# Mutating a minibinder against a dioxygenase beta subunit

The target is the aromatic-ring-hydroxylating dioxygenase beta subunit from Streptomyces.

Target sequence: MENFLYKEARLLDNGKYLQWLELCADDIHYWMPGIEDRQRRDPAGTYGPERMAYFDHDRRLLKERAQHLEHPAAWSQDPPIRHLHVVSNVEVIPAGTPRNLDVHSVLILYSSRFENERHTLYARREDRLRRLKDGSLRIARRTILLQDSTLPAPSINTFL

Starting binder: SREEARRILREMIQIFLSQAELYIDLYAFAVRKGDEEEQRRALRELRRVVRQFVRSYREVVRRGAAAQ

Folding the sequences together gives this model.
Amino acid sequence: MENFLYKEARLLDNGKYLQWLELCADDIHYWMPGIEDRQRRDPAGTYGPERMAYFDHDRRLLKERAQHLEHPAAWSQDPPIRHLHVVSNVEVIPAGTPRNLDVHSVLILYSSRFENERHTLYARREDRLRRLKDGSLRIARRTILLQDSTLPAPSINTFL
Amino acid sequence: SREEARRILREMIQIFLSQAELYIDLYAFAVRKGDEEEQRRALRELRRVVRQFVRSYREVVRRGAAAQ
């Protein structure tokens, strides 16, 4: 389990976002809610205005974003933002079926560009992993729970 | 409370700006690729984000007023 998460972190740190996408299931839901979130069970039951989220992506949108992140405009490449994903506190929980695992982890994301653009983000992640017939794993759901009340950086230029 | 509503509003603005930047970047990327379908999709998503923000803003303001 930790090797899967560490491989994922290395792909993201090296800017291999399309390769990272291959770790995602076809039906992935990638969600990073605001601080006043309701429980994740909200398929059509939002009451009042829809809650805004930093990310609420299906695989198609993840692909478009990954393609963009790997092919930035030339003017935005000098120097690139450097990311470091630190994954810890990994807990593996059976998800009621033999092919599904619930995996909780803590993420620390360090991002730097020049000496004066440095940000650190702390989050908890609640993942549903799906095991394929060949034994390989795919991320079927990722919920990212920001520790801070608001995002400490102006934007997020990688995946969490 | 009004304090809670103010905190939520600040975060909503941050989320809105982050989402808007995302779809503007995807639009610009689609233009560079000459992909008109992706251009239309990015603009549609941007409009959706704006509408979502307006609705959520009104709800937060309403809840803050009711909590007085």
């Amino acid at each position: 389990m930790e090797n899967f998460l560490y491989k994922e972190a290395r792909l993201l740190d090296n800017g291999k976002y399309l390769q990272w996408l291959e770790l995602c299931a076809d039906d992935i839901h990638y969600w990073m809610p605001g601080i006043e979130d309701r429980q994740r069970r909200d398929p059509a039951g939002t009451y009042g205005p829809e809650r805004m989220a930093y990310f609420d992506h299906d695989r198609r949108l993840l692909k478009e974003r990954a393609q963009h992140l790997e092919h930035p405009a030339a003017w935005s490449q000098d120097p690139p933002i450097r990311h470091l994903h630190v994954v810890s506190n990994v807990e593996v929980i059976p998800a009621g079926t033999p092919r599904n695992l619930d995996v909780h982890s803590v993420l620390i994301l360090y991002s730097s560009r020049f000496e004066n653009e440095r940000h650190t983000l702390y989050a908890r992640r609640e993942d549903r992993l799906r095991r394929l017939k060949d034994g390989s794993l795919r991320i079927a759901r990722r919920t990212i729970l920001l520790q801070d009340s608001t995002l400490p950086a102006p934007s997020i230029n990688t995946f969490l | 409370s009004r304090e809670e509503a103010r905190r939520i509003l600040r975060e909503m603005i941050q989320i809105f700006l982050s989402q808007a930047e995302l779809y503007i970047d995807l639009y610009a990327f689609a233009v560079r690729k000459g992909d008109e379908e992706e251009q239309r999709r990015a603009l549609r998503e941007l409009r959706r984000v704006v509408r979502q923000f307006v609705r959520s803003y009104r709800e937060v303001v309403r809840r803050g007023a009711a909590a007085q």

All structures and binding effects here are computed, not measured, and may be mistaken.

## L22K

Binder L22, in helix 1, rests against target R65. Replacing it with lysine makes predicted affinity fall sharply, so the starting design remains the running best. The variant cannot be placed reliably on the target, plausibly because a positive charge now faces arginine where a nonpolar contact was.

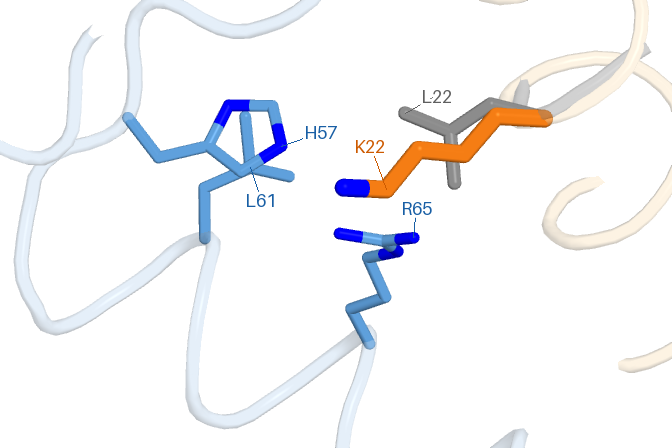
L22K, laid onto the earlier pose near target H57, L61 and R65, with the old side chain gray, the new one orange and target residues blue. In every panel, a dashed line is a polar contact in that particular model; only those that persist from model to model count as bonds in the text.

## I15F and L26E

Binder I15 nestles against target M52, A53 and Y54, while binder L26 touches target E64 and H68. The double mutation is predicted to be very harmful and is dropped. No dependable binding arrangement emerges. Phenylalanine may be too bulky, and glutamate may repel target E64; either could be responsible.

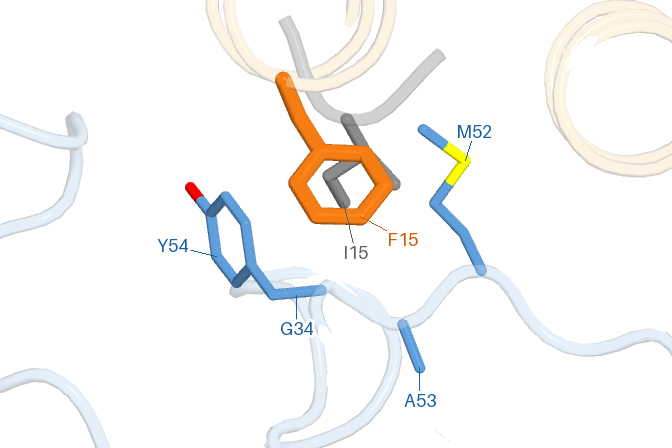
I15F beside target G34, M52, A53 and Y54.

## E11R, F29N and F53V

Binder E11 hydrogen-bonds to target Y54 and the I35 backbone. Binder F29 lies against target Q67, H68 and H71, and binder F53 against target M52. This variant is a poorer predicted binder and is set aside. Its placement is uncertain, and the charge reversal cannot be separated from the loss of two aromatic rings.

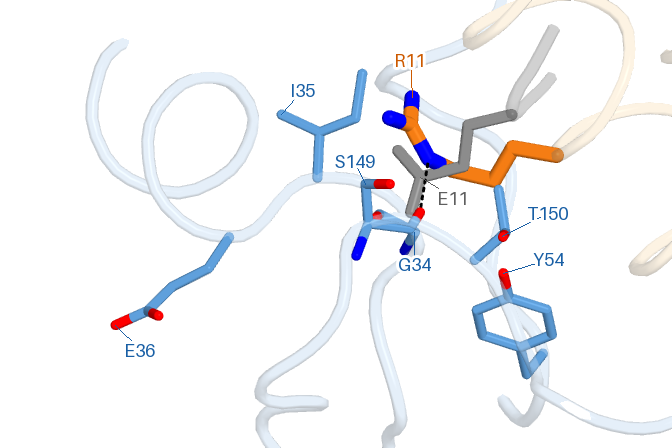
E11R near target I35, E36, Y54 and T150.

## I8T, M12Q and S56N

Binder I8 touches target E36. Binder M12 and S56 both contact target M52, and the serine also bonds to the target's E50 backbone. Predicted affinity holds about level, and the running best stays. The asparagine keeps the backbone bond, but the threonine and glutamine only graze the target, suggesting that the original packing here is dispensable.

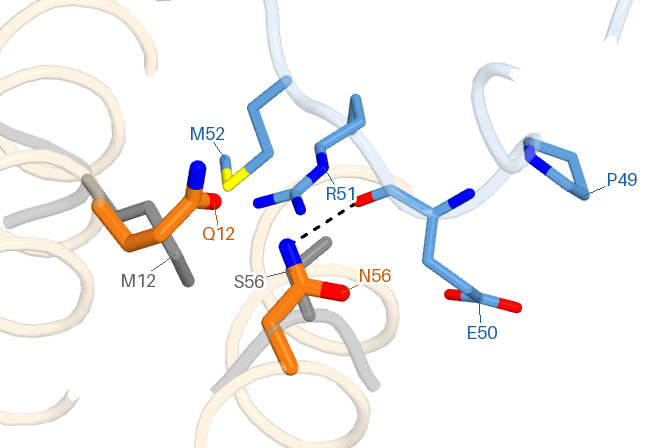
S56N and M12Q beside target E50, R51 and M52.

## L26Q and F29Q

Glutamines replace binder L26 and F29, which together cover target E64, Q67, H68 and H71. Predicted affinity falls, and neither is kept. Binder Q29 hydrogen-bonds to the target's H71 backbone, while binder Q26 scarcely reaches target E64. The new polar contact apparently cannot make up for the lost nonpolar packing.

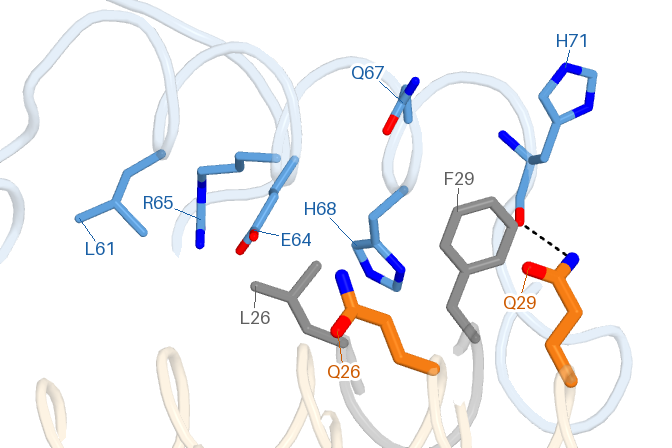
F29Q and L26Q along target E64, Q67, H68 and H71.

## M12R

Binder M12, which leans on target M52, becomes arginine. The mutation is predicted to be helpful, and this variant becomes the running best. The arginine still contacts target M52, adding a salt bridge to target D37 and a hydrogen bond to the target's E50 backbone. Its long stem probably stands in for methionine while its charged tip reaches the acidic loop, a combination the earlier glutamine cannot offer.

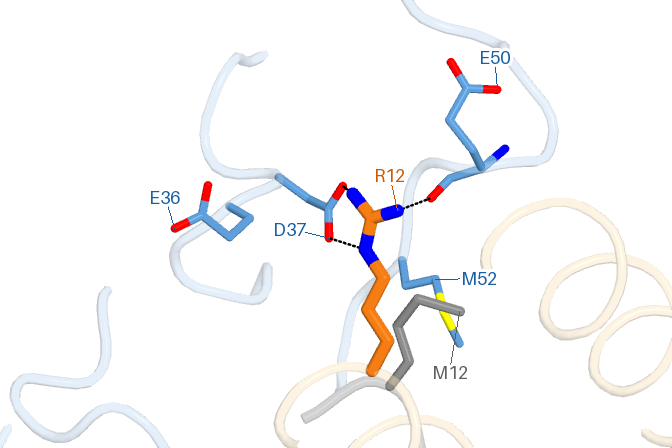
M12R among target E36, D37, E50 and M52.

## E11N and A42H

Binder E11 now bonds to the backbone of target I35 and E36; binder A42, in helix 2, has no steady partner. Together the mutations give a better predicted binder, and both carry forward. Binder N11 bonds to the backbone of target I35 and S149, and binder H42 to the side chain of target E64. Binder R12 shifts its salt bridge to target E36. Removing a negative charge near the acidic loop may help, as may the histidine's bond, but neither is tested alone.

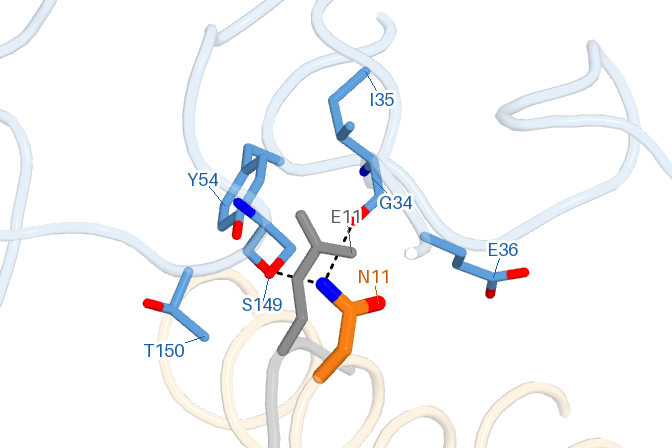
E11N near target I35, E36 and S149.

## E38R

Binder E38 sits against target E64, acid beside acid. Switching it to arginine leaves predicted affinity essentially unchanged, so the running best stands. The arginine forms a salt bridge with target E64 and a hydrogen bond with target Q67. These attractive contacts do not explain the flat result.

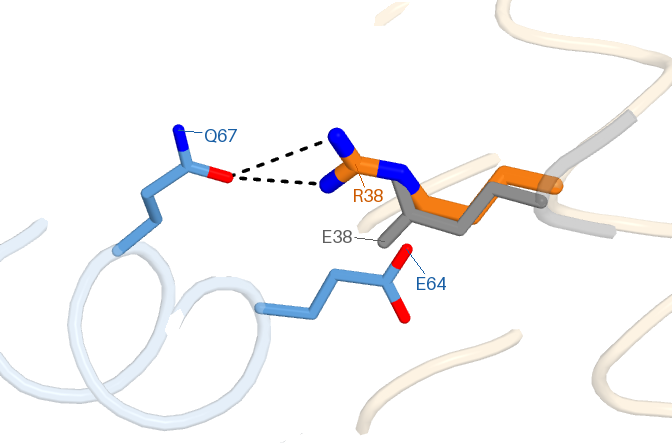
E38R beside target E64 and Q67.

## R32L

Leucine replaces binder R32, which only brushes target A73. The swap is predicted to be harmless, though it is not adopted. Leucine makes glancing contact with target H71 and A73, so this position probably contributes little.

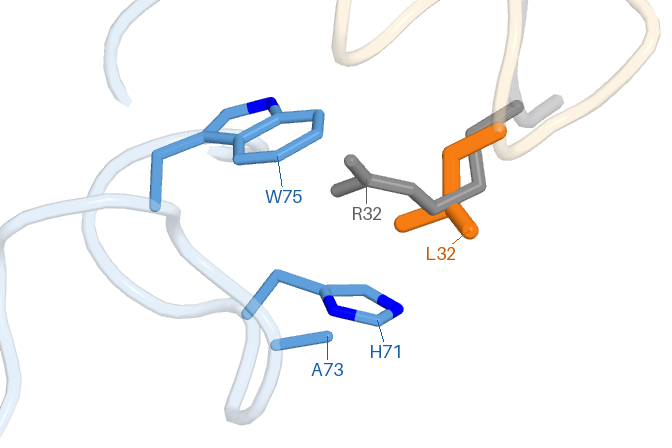
R32L near target H71, A73 and W75.

## D25G

Binder D25, in light contact with target H68, loses its side chain. Predicted affinity hardly moves, and the running best keeps aspartate. Glycine also just skims that histidine, suggesting that the acidic group is unnecessary.

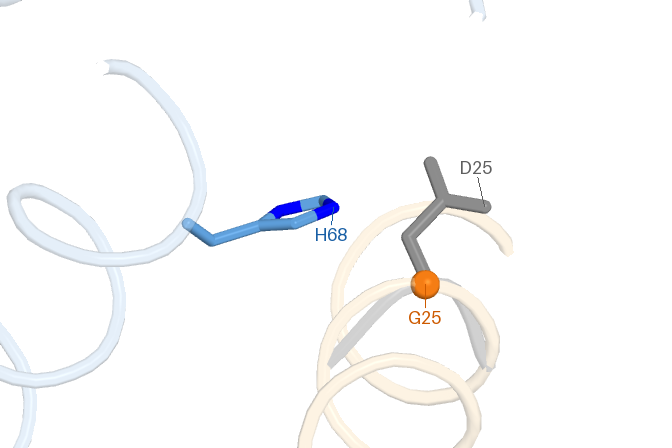
D25G opposite target H68.

## S18V, K33M and E38R

Binder S18 grazes target Y54, binder K33 hydrogen-bonds to target Q67, and binder E38 adjoins target E64. With all three mutated, predicted affinity rises, making this the running best. Binder V18 fits against target Y54 and F55. The methionine has no steady contact, while binder R38 takes over the bond to target Q67 and pairs with target E64.

Since E38R alone changes little, valine's nonpolar fit against the aromatic residues is an appealing explanation. Still, the mutations could work jointly: removing lysine might ease the arrival of another positive charge.

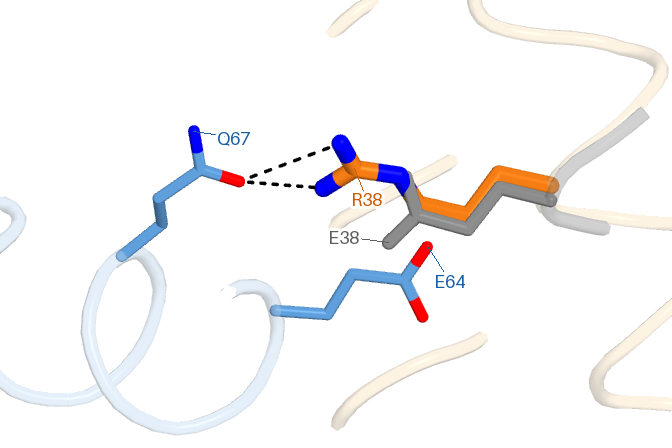
E38R with target E64 and Q67.

## F16L and R32L

Binder F16 is at the fringe of target M52, and binder R32 at the fringe of target H68 and A73. Two leucines give a comparable predicted binder and are not retained. Binder L16 settles onto target M52 as binder Q52 and F53 lose contact with it, perhaps an even trade. Binder L32 stays peripheral.

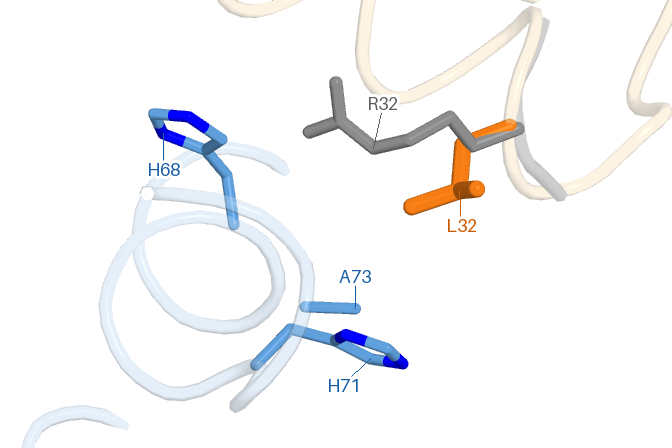
R32L near target H68, H71 and A73.

## Q19W and G64A

Binder Q19 hydrogen-bonds to the target's A53 backbone, while binder G64 has no stable contact. The pair is predicted to be harmful and is discarded. Tryptophan keeps the bond and spreads over target Y54 through H57 and L61; alanine remains unengaged. However, binder R12, I15 and V18 lose packing against target M52, G34 and Y54, respectively. The large ring may gain its contacts by displacing its neighbors, although the alanine cannot be ruled out.

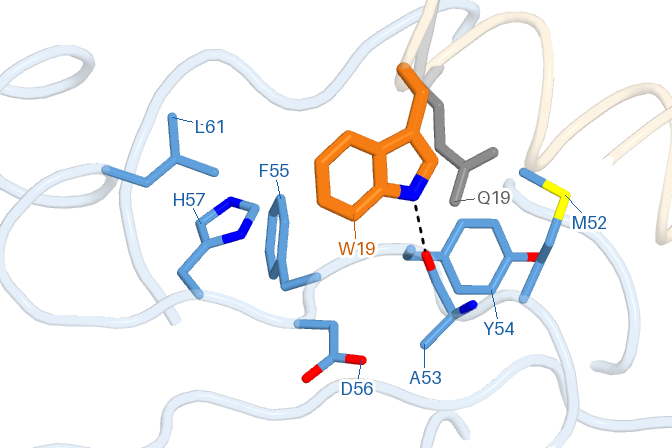
Q19W beside target A53, Y54, F55, H57 and L61.

## Q14V, L26M and F53S

Binder Q14 lies against target T150 and L151, bonding to the latter's backbone. Binder L26 touches target R65 and H68, and binder F53 touches target M52. The result is a poorer predicted binder, leaving the running best in place. Methionine additionally reaches target L61 and E64, but valine loses the backbone bond and serine hardly meets target M52. Those losses may outweigh the broader packing.

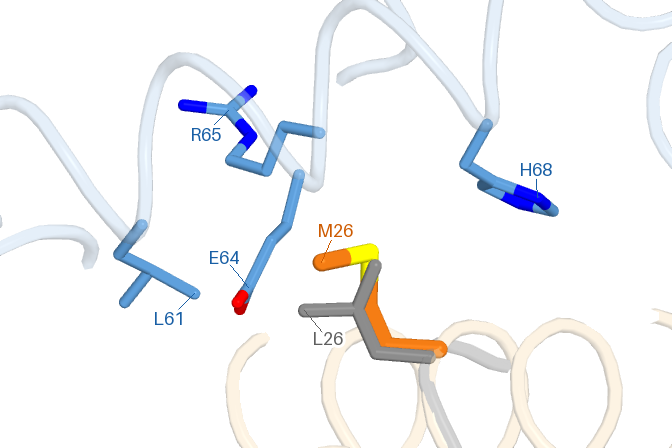
L26M among target L61, E64, R65 and H68.

## F16L

Binder F16, in faint contact with target M52, now changes to leucine alone. Predicted affinity stays about the same, and phenylalanine remains. Again leucine engages target M52 while binder Q52 and F53 let go, supporting the idea that packing is merely redistributed.

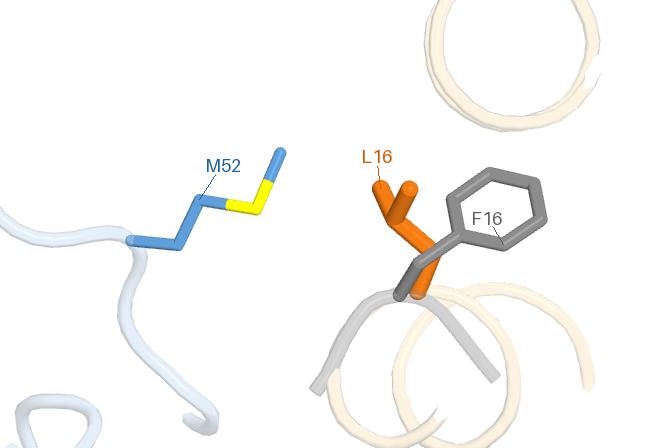
F16L next to target M52.

## R32L and V49A

Binder R32 skims target H68 and A73, and binder V49 makes no consistent target contact. These mutations are predicted to be harmless but are not carried forward. Leucine only brushes target A73, and alanine finds no partner. A salt bridge appears between binder E45 and target R60, without evident net benefit.

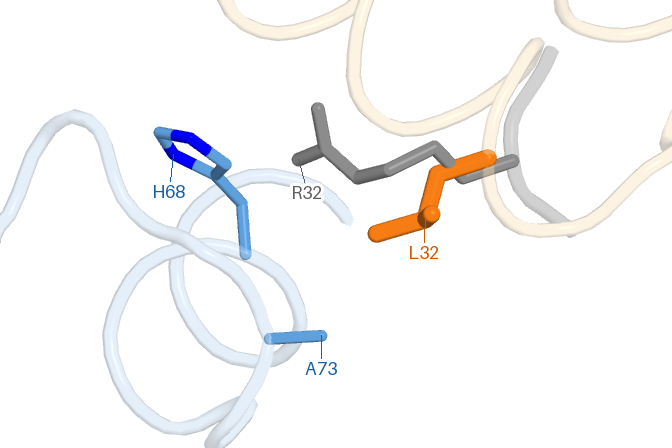
R32L near target H68 and A73.

## E11N, M12R, S18V, K33M, E38R and A42H together

The overall best design carries these six mutations. It is a far better predicted binder than the start, with a confidently modelled interface.

Final binder: SREEARRILRNRIQIFLVQAELYIDLYAFAVRMGDEERQRRHLRELRRVVRQFVRSYREVVRRGAAAQ

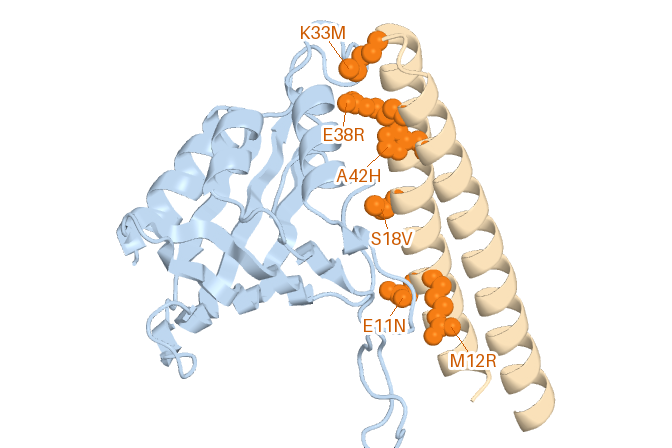
The whole final complex, with the target pale blue, the binder pale orange and side chains that differ from the start as orange spheres.

## What the predictions favor

The predictions favor a largely nonpolar stripe along binder helix 1. Binder I15 and V18 cover target M52 through F55, while binder L22, Y23, L26 and F29 follow the target from L61 to H71.

Polar side chains complete the interface. Binder N11, Q14 and Q19 hydrogen-bond to target backbone, and binder R12, the only gain traced to a single mutation, combines packing with a salt bridge to the acidic loop. On helix 2, binder R38, R41 and H42 offer positive charge or hydrogen bonds to target E64. Binder positions 16, 25 and 32 tolerate the substitutions tried.

The clearest thing to avoid is lysine at binder position 22. Combined mutations also argue, less directly, against bulky rings at 15 and 19, strongly polar replacements at 26 and 29, and smaller side chains at 14 and 53. Extra contacts alone do not guarantee higher predicted affinity, especially when they displace existing ones.